The target was 1-(5-phosphoribosyl)-5-[(5-phosphoribosylamino)methylideneamino] imidazole-4-carboxamide isomerase from Methanocaldococcus jannaschii.

Target sequence: MIIIPAVDLKDKKCVQLIQGDPNKKHLELNNPVEVAKKFVDEGAEYLHIIDLDAAFGTGNNRDVIKNIIKEVNVPVEVGGGIRNLEIAKELISLGVDRVIVGTKAILEPKFIDDLNKEIGKDKIVLAVECKEGKVVIKGWKEKVDKTPIEVIKEFEDKVGYILFTNVDVEGLLKGINVDIIKELIEKTDIPIIYSGGITTLEDIKALKELGIYGVVIGSALYKGLIDLKKALEIVKN

Starting minibinder: MSEEDKLVKYLVKTMRKVSKSDDKGENEKLIDEAVDKIQEYVKNSDEDSDEIMASLVKKIEAAGVKIYQFADDFAPD

Co-folded model of the target and the binder:
């Protein structure tokens, strides 16, 4: 199992929402390249980057992403605002290993067909966000009347990876959604990357034992709730 | 005042209220109501939904709200 630190970008800064904070508290770090380098120096083998300016359509952080790729020797995946083939191709040309697509792909499945033809399925991560057993469209909180399994089965031959996110922060603080993860692992062979609510080394160990391919860890690393070196020791075996 | 400016004023007020309250249930209701109003505004507009979101975010940030604190609730793709 791979540990994947998250580096979320806004206005050329690294930002992180403090998970489980009812007031939406956050961290801002002025040097996202140094944050990325620190994770890799600690032993991270892959990075997860979300461009929030691109996601909101207010700009982008591609110069920062390019500098991260230049300064680290590990692959990175990038999401946020990937709404057409030209954006995806630009990110690949910068040296991005995988592009993360969600809302556009789920609403317009032809986009995935075109993207797969252009860059190949191994460079595509489908983001599937779940609330109360149903897929949700981020930004609008609209539920699609499909389970995560139904969406994954529709796309599993067209993408290389699934990023499965639990958007219910309260549910994650009360435990990992183990039952749905077990069902995902049993019903599909596509590599599953899990994100959301990982706060302890025990969470990481449980996800490894379930057969998860990778875990994205955000606020827990920035808050010091999880020591990255210890997390990496757990997954080496 | 434009309909968009009225919506922005409502969203800014809502986001500030959520940022100051520890009542998780009330905060969830406020966010759900805000999402519903954005969806209705988008439905009633001939503009592209991505362009609408970008315009709303720019105006919300101009009012001093850090929109990325609400990224899990409002960020499309």
């Amino acid at each position: 199992m791979i540990i994947i630190p998250a580096v979320d970008l806004k206005d050329k800064k690294c930002v992180q929402l403090i998970q489980g904070d009812p007031n939406k508290k956050h961290l801002e770090l002025n040097n996202p390249v140094e944050v990325a380098k620190k994770f890799v120096d600690e032993g991270a083998e892959y990075l997860h980057i979300i461009d929030l300016d691109a996601a909101f359509g207010t700009g982008n952080n591609r110069d920062v992403i390019k500098n991260i790729i230049k300064e680290v020797n590990v692959p990175v995946e990038v999401g946020g605002g990937i709404r057409n083939l030209e954006i995806a191709k630009e990110l690949i040309s910068l040296g991005v290993d995988r592009v993360i697509v969600g809302t556009k792909a789920i609403l317009e499945p032809k986009f995935i067909d075109d993207l797969n033809k252009e860059i190949g399925k191994d460079k595509i991560v489908l983001a599937v966000e779940c609330k109360e057993g149903k897929v949700v469209i981020k930004g609008w909180k609209e539920k699609v009347d499909k389970t995560p399994i139904e969406v994954i089965k529709e796309f599993e031959d067209k993408v290389g990876y699934i990023l499965f996110t639990n958007v219910d922060v309260e549910g994650l603080l009360k435990g990992i959604n183990v039952d749905i993860i077990k069902e995902l692992i049993e019903k599909t062979d596509i590599p599953i990357i899990y994100s959301g609510g990982i706060t302890t080394l025990e969470d990481i160990k449980a996800l490894k034992e379930l057969g998860i391919y990778g875990v994205v860890i955000g606020s827990a690393l920035y808050k010091g709730l999880i020591d990255l070196k210890k997390a990496l020791e757990i997954v080496k075996n | 005042m434009s309909e968009e400016d009225k919506l922005v004023k409502y969203l800014v007020k809502t986001m500030r209220k959520v940022s100051k309250s520890d009542d998780k249930g009330e905060n969830e209701k406020l966010i759900d109501e805000a999402v519903d109003k954005i969806q209705e505004y988008v439905k009633n507009s001939d503009e592209d939904s991505d362009e609408i979101m970008a315009s709303l975010v720019k105006k919300i940030e101009a009012a001093g709200v850090k929109i990325y604190q609400f990224a899990d609730d409002f960020a499309p793709d």

All structures and binding outcomes here were computed rather than measured.

The first trial made two mutations in the binder, K58→R and Q69→L, and the pair outperformed the starting design in silico. On helix 3, R58 still lay against target T58 and added a hydrogen bond to the backbone of target G57. On helix 4, L69 gave up glutamine's hydrogen bonds to target K24 and H26 but stayed against the histidine. Either could have supplied the gain, and this variant became the working design.

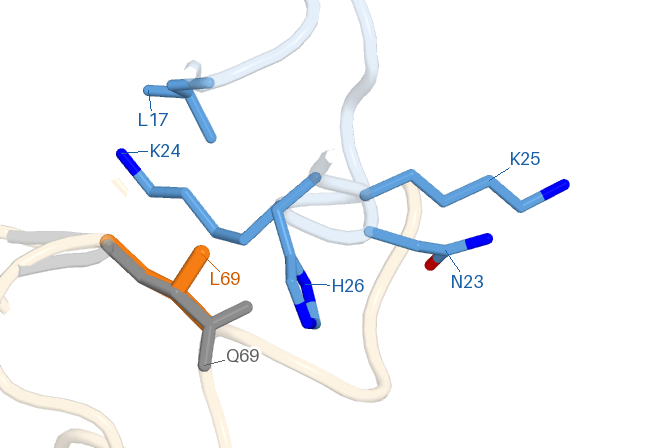
Q69→L near target K24 and H26, with the old side chain gray, the new one orange and target residues blue. Here and below, any dashes link polar atoms that lie close in one sampled model; the text follows the consensus of the predictions, so the two can differ.

Trial 2 combined D50→Q and R58→L on helix 3, and underperformed the working design in silico by a wide margin. The variant could not be placed reliably on the target. D50 had formed salt bridges with target R83 and K104, and R58 had bonded to the target backbone, so losing either charged side chain may have removed an anchor.

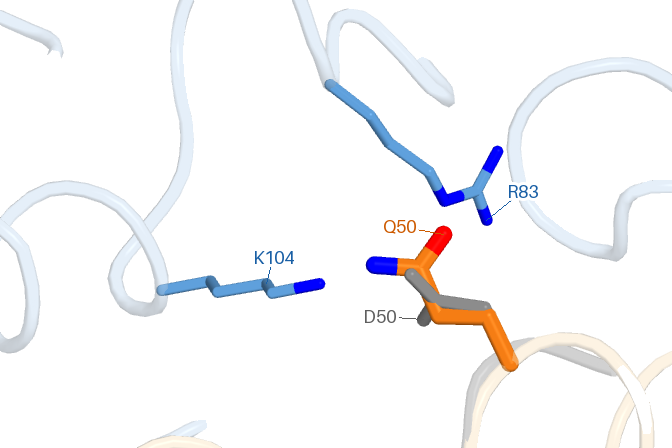
D50→Q laid onto the earlier pose, beside target R83 and K104.

Next came K66→R, in the loop before helix 4, and Y68→F, within that helix. Together they underperformed in silico. Arginine preserved lysine's hydrogen bond to target H26 and salt bridge with target E28. Phenylalanine, lacking tyrosine's hydroxyl, lost its hydrogen bond and packing with that same glutamate, a plausible cause that this paired trial could not isolate.

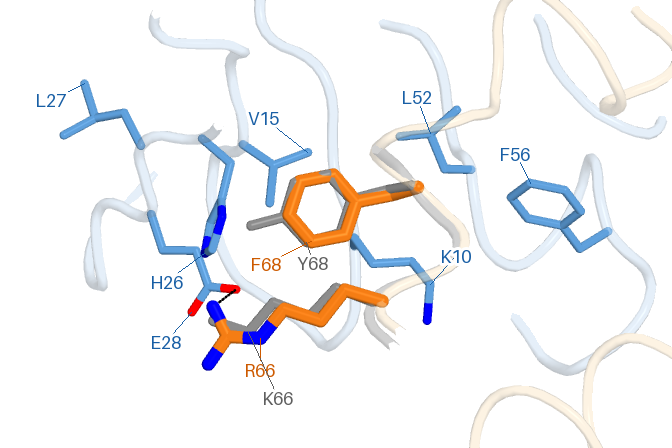
Y68→F and K66→R among target K10, V15, H26 and E28.

With A54→V on helix 3, trial 4 underperformed in silico. Both side chains met target G57, but binder R58 lost its hydrogen bond there, and binder V42 and D50 lost packing against target W140 and R83, respectively. The branched valine may have been too bulky for so close an approach.

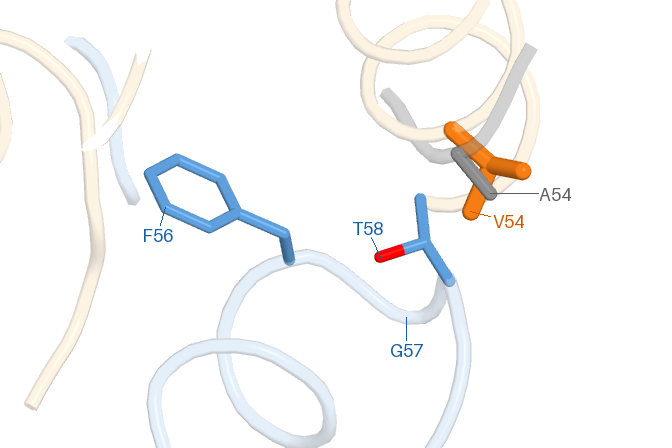
A54→V beside target F56, G57 and T58.

Trial 5 shortened an acidic side chain on helix 3, E61→D, and the design underperformed heavily in silico. Aspartate kept the salt bridge to target K10 and no longer sat near the like charge of target D11, so the contacts did not explain the drop.

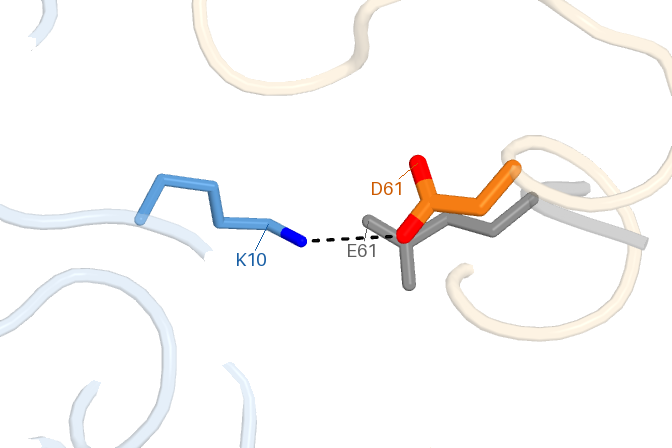
E61→D with target K10.

In trial 6, the helix 4 mutation F70→M underperformed in silico. Neither residue held a consistent contact with the target, leaving the cause unclear.

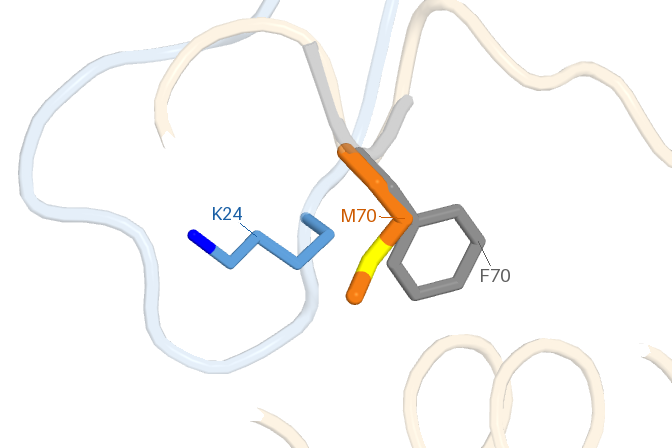
F70→M near target K24.

Trial 7 introduced Y68→W, which outperformed the working design in silico. Tyrosine had rested against target K10, V15, H26 and E28. Tryptophan kept that footprint and extended it to target Q16 and L17, while giving up the hydrogen bond to target E28. Broader coverage by the larger ring apparently outweighed this loss and others, including binder R58's bond to the target backbone. W68 was carried forward.

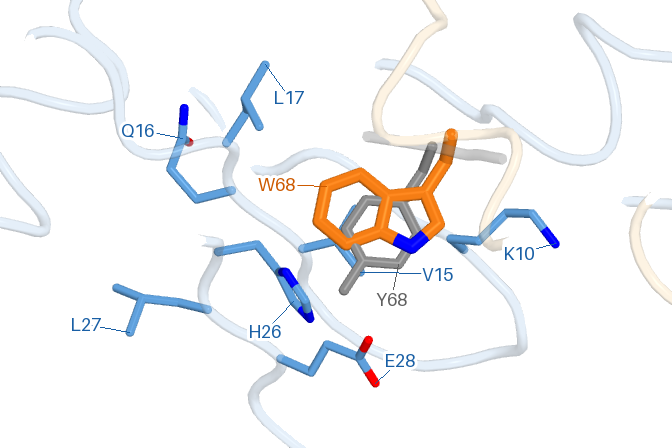
Y68→W against target K10, V15, Q16, L17, H26 and E28.

M15→L on helix 1 and E51→D on helix 3 made up trial 8, which roughly matched the working design in silico. Neither position engaged the target steadily before or after, and neither mutation was kept.

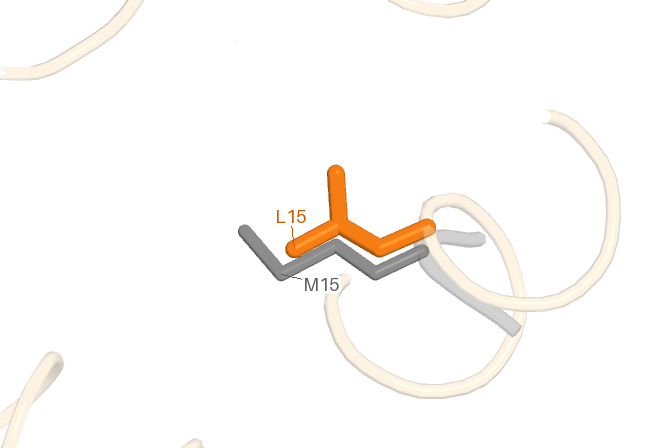
M15→L, with no target residue close enough to draw.

Trial 9 paired E61→Q with A75→F in the binder's tail, and the result underperformed in silico. Phenylalanine extended alanine's contact with target F56 to G139 and W140, while glutamine replaced the salt bridge to target K10 with a hydrogen bond. The lost charge may have cost more than the packing returned, or the ring itself may have fitted poorly.

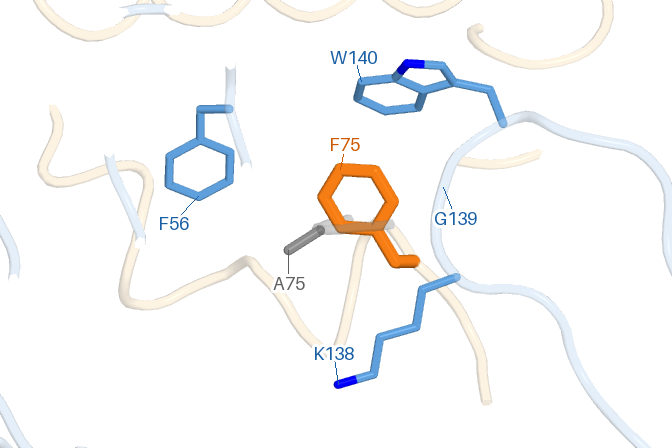
A75→F near target F56, G139 and W140, with the old binder laid onto the new pose.

In trial 10, helix 4 received W68→L and D72→P, and the variant underperformed sharply in silico. Of tryptophan's broad patch, leucine reached only target V15 and H26. Proline touched target L17 but gave up aspartate's salt bridge to target K138. Both the smaller footprint and proline's tendency to disrupt helices could have contributed.

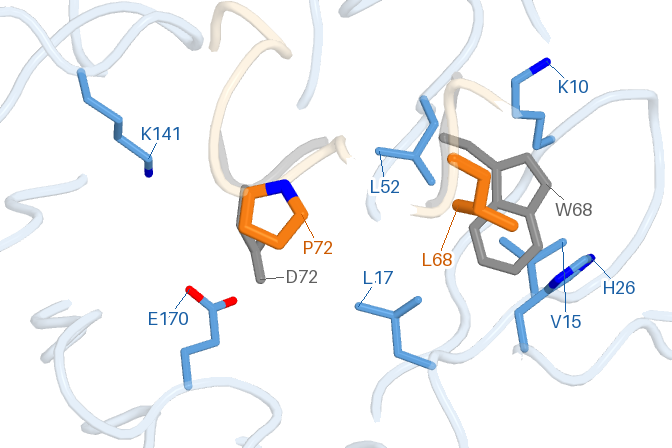
W68→L and D72→P with target V15, L17, H26 and E170.

Trial 11, I38→M on helix 2, came out about level in silico. Methionine leaned on target W140 as isoleucine had, suggesting that either hydrophobic side chain could serve. The working design retained I38.

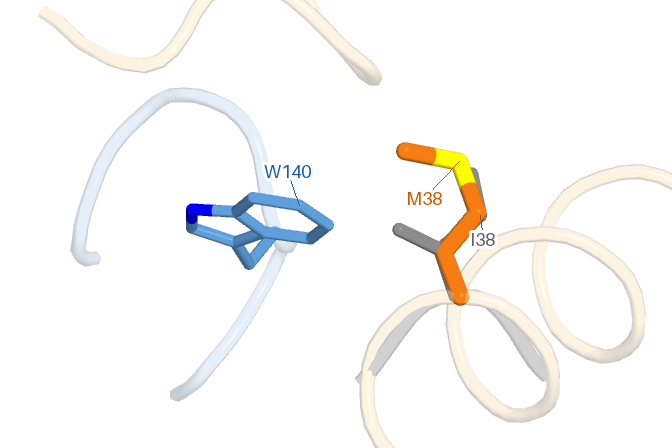
I38→M beside target W140.

For trial 12, L56→K on helix 3 accompanied D73→P on helix 4, and the pair greatly underperformed in silico. Position 56 had no stable target contact either way, and position 73 went from grazing target G139 to grazing target L52. Yet the binder shifted, and its M53 lost contact with target W140. A new charge at a hydrophobic position, or a helical proline, may have disturbed the binder's own fold.

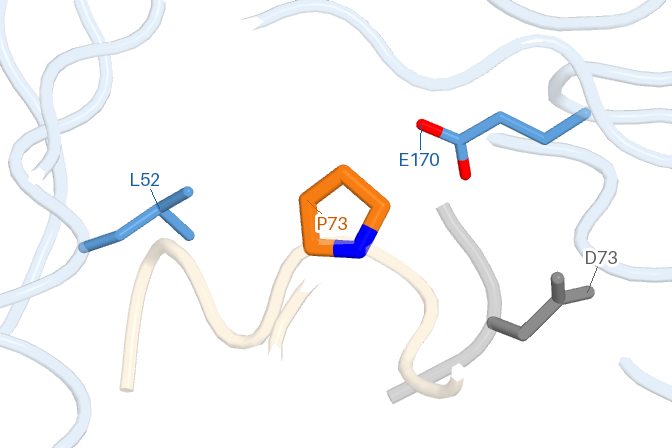
D73→P near target L52 and E170, with the old binder laid onto the new pose.

Trial 13 brought V57→R on helix 3 and P76→M in the tail. It underperformed severely in silico, and no dependable binding arrangement emerged. V57 had nestled against target F56 and T58, and P76 against target W140. A long, charged arginine probably suited valine's site poorly, though losing proline could also have loosened the tail.

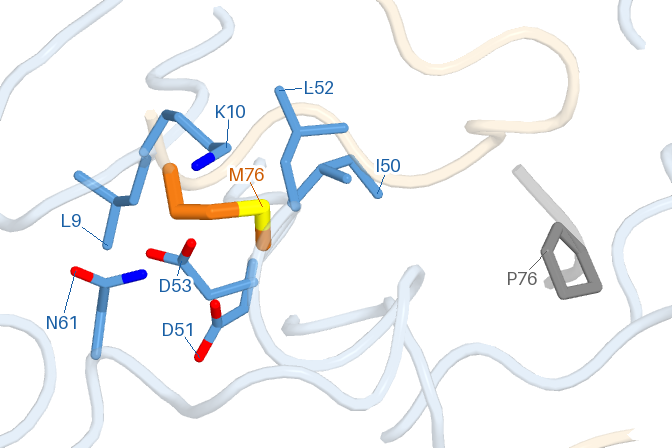
P76→M laid onto the earlier pose, with target residues including I50, D51, L52 and D53.

Trial 14 joined M53→F on helix 3 with D72→H on helix 4, and this combination outperformed the working design in silico. Like methionine, F53 contacted target F56 and W140, now offering an aromatic ring to aromatic partners. H72 exchanged the salt bridge with target K138 for a hydrogen bond to target E170. Elsewhere, binder V42 regained target W140, and binder S19 formed a backbone hydrogen bond with target N23. Neither mutation was tested alone, and both were kept.

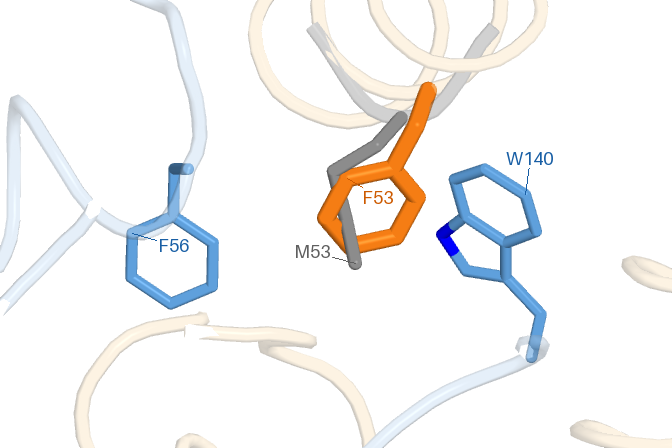
M53→F with target F56 and W140.

In trial 15, A71→Y on helix 4 underperformed in silico. Alanine had only brushed target L52, F56 and K138. Tyrosine pressed against these, reached target I50 and A55, and hydrogen-bonded to the lysine. The richer contacts did not account for the outcome, although crowding or the cost of burying polar groups might have.

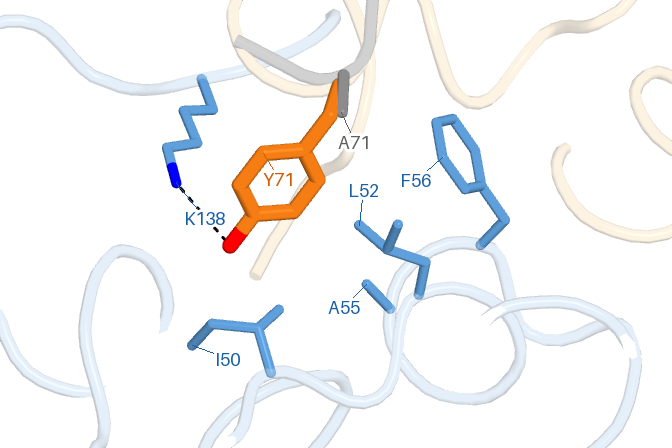
A71→Y among target I50, L52, A55, F56 and K138.

The best design overall therefore came from trial 14. It carried M53→F, K58→R, Y68→W, Q69→L and D72→H, had a confidently predicted interface, and far outperformed the starting design in silico.

Final sequence: MSEEDKLVKYLVKTMRKVSKSDDKGENEKLIDEAVDKIQEYVKNSDEDSDEIFASLVRKIEAAGVKIWLFAHDFAPD

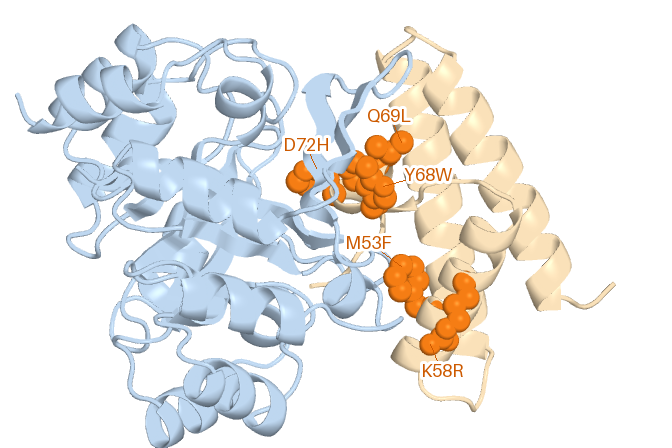
The final complex, with the target pale blue, the binder pale orange and side chains that differ from the start as orange spheres.

So what did this target want from a binder? The predictions favored a large aromatic at binder position 68, spread across target V15, Q16, L17 and H26. They also favored hydrophobic cover for target F56 and W140, supplied by binder I38, V42, F53, V57, I67, A75 and P76, with methionine tolerated at 38. Around these, the preferred design matched charges: binder D50 with target R83, binder K66 with target E28, and glutamate rather than aspartate at binder 61 with target K10. Binder R58 and L69 earned their places only as a pair, as did F53 and H72.

The predictions favored keeping alanine at binder positions 54 and 71, and phenylalanine at 70. With less certainty, since these mutations came in pairs, they argued against prolines in helix 4, positive charges at 56 or 57, a smaller side chain at 68, and neutralizing the acids at 50 or 61.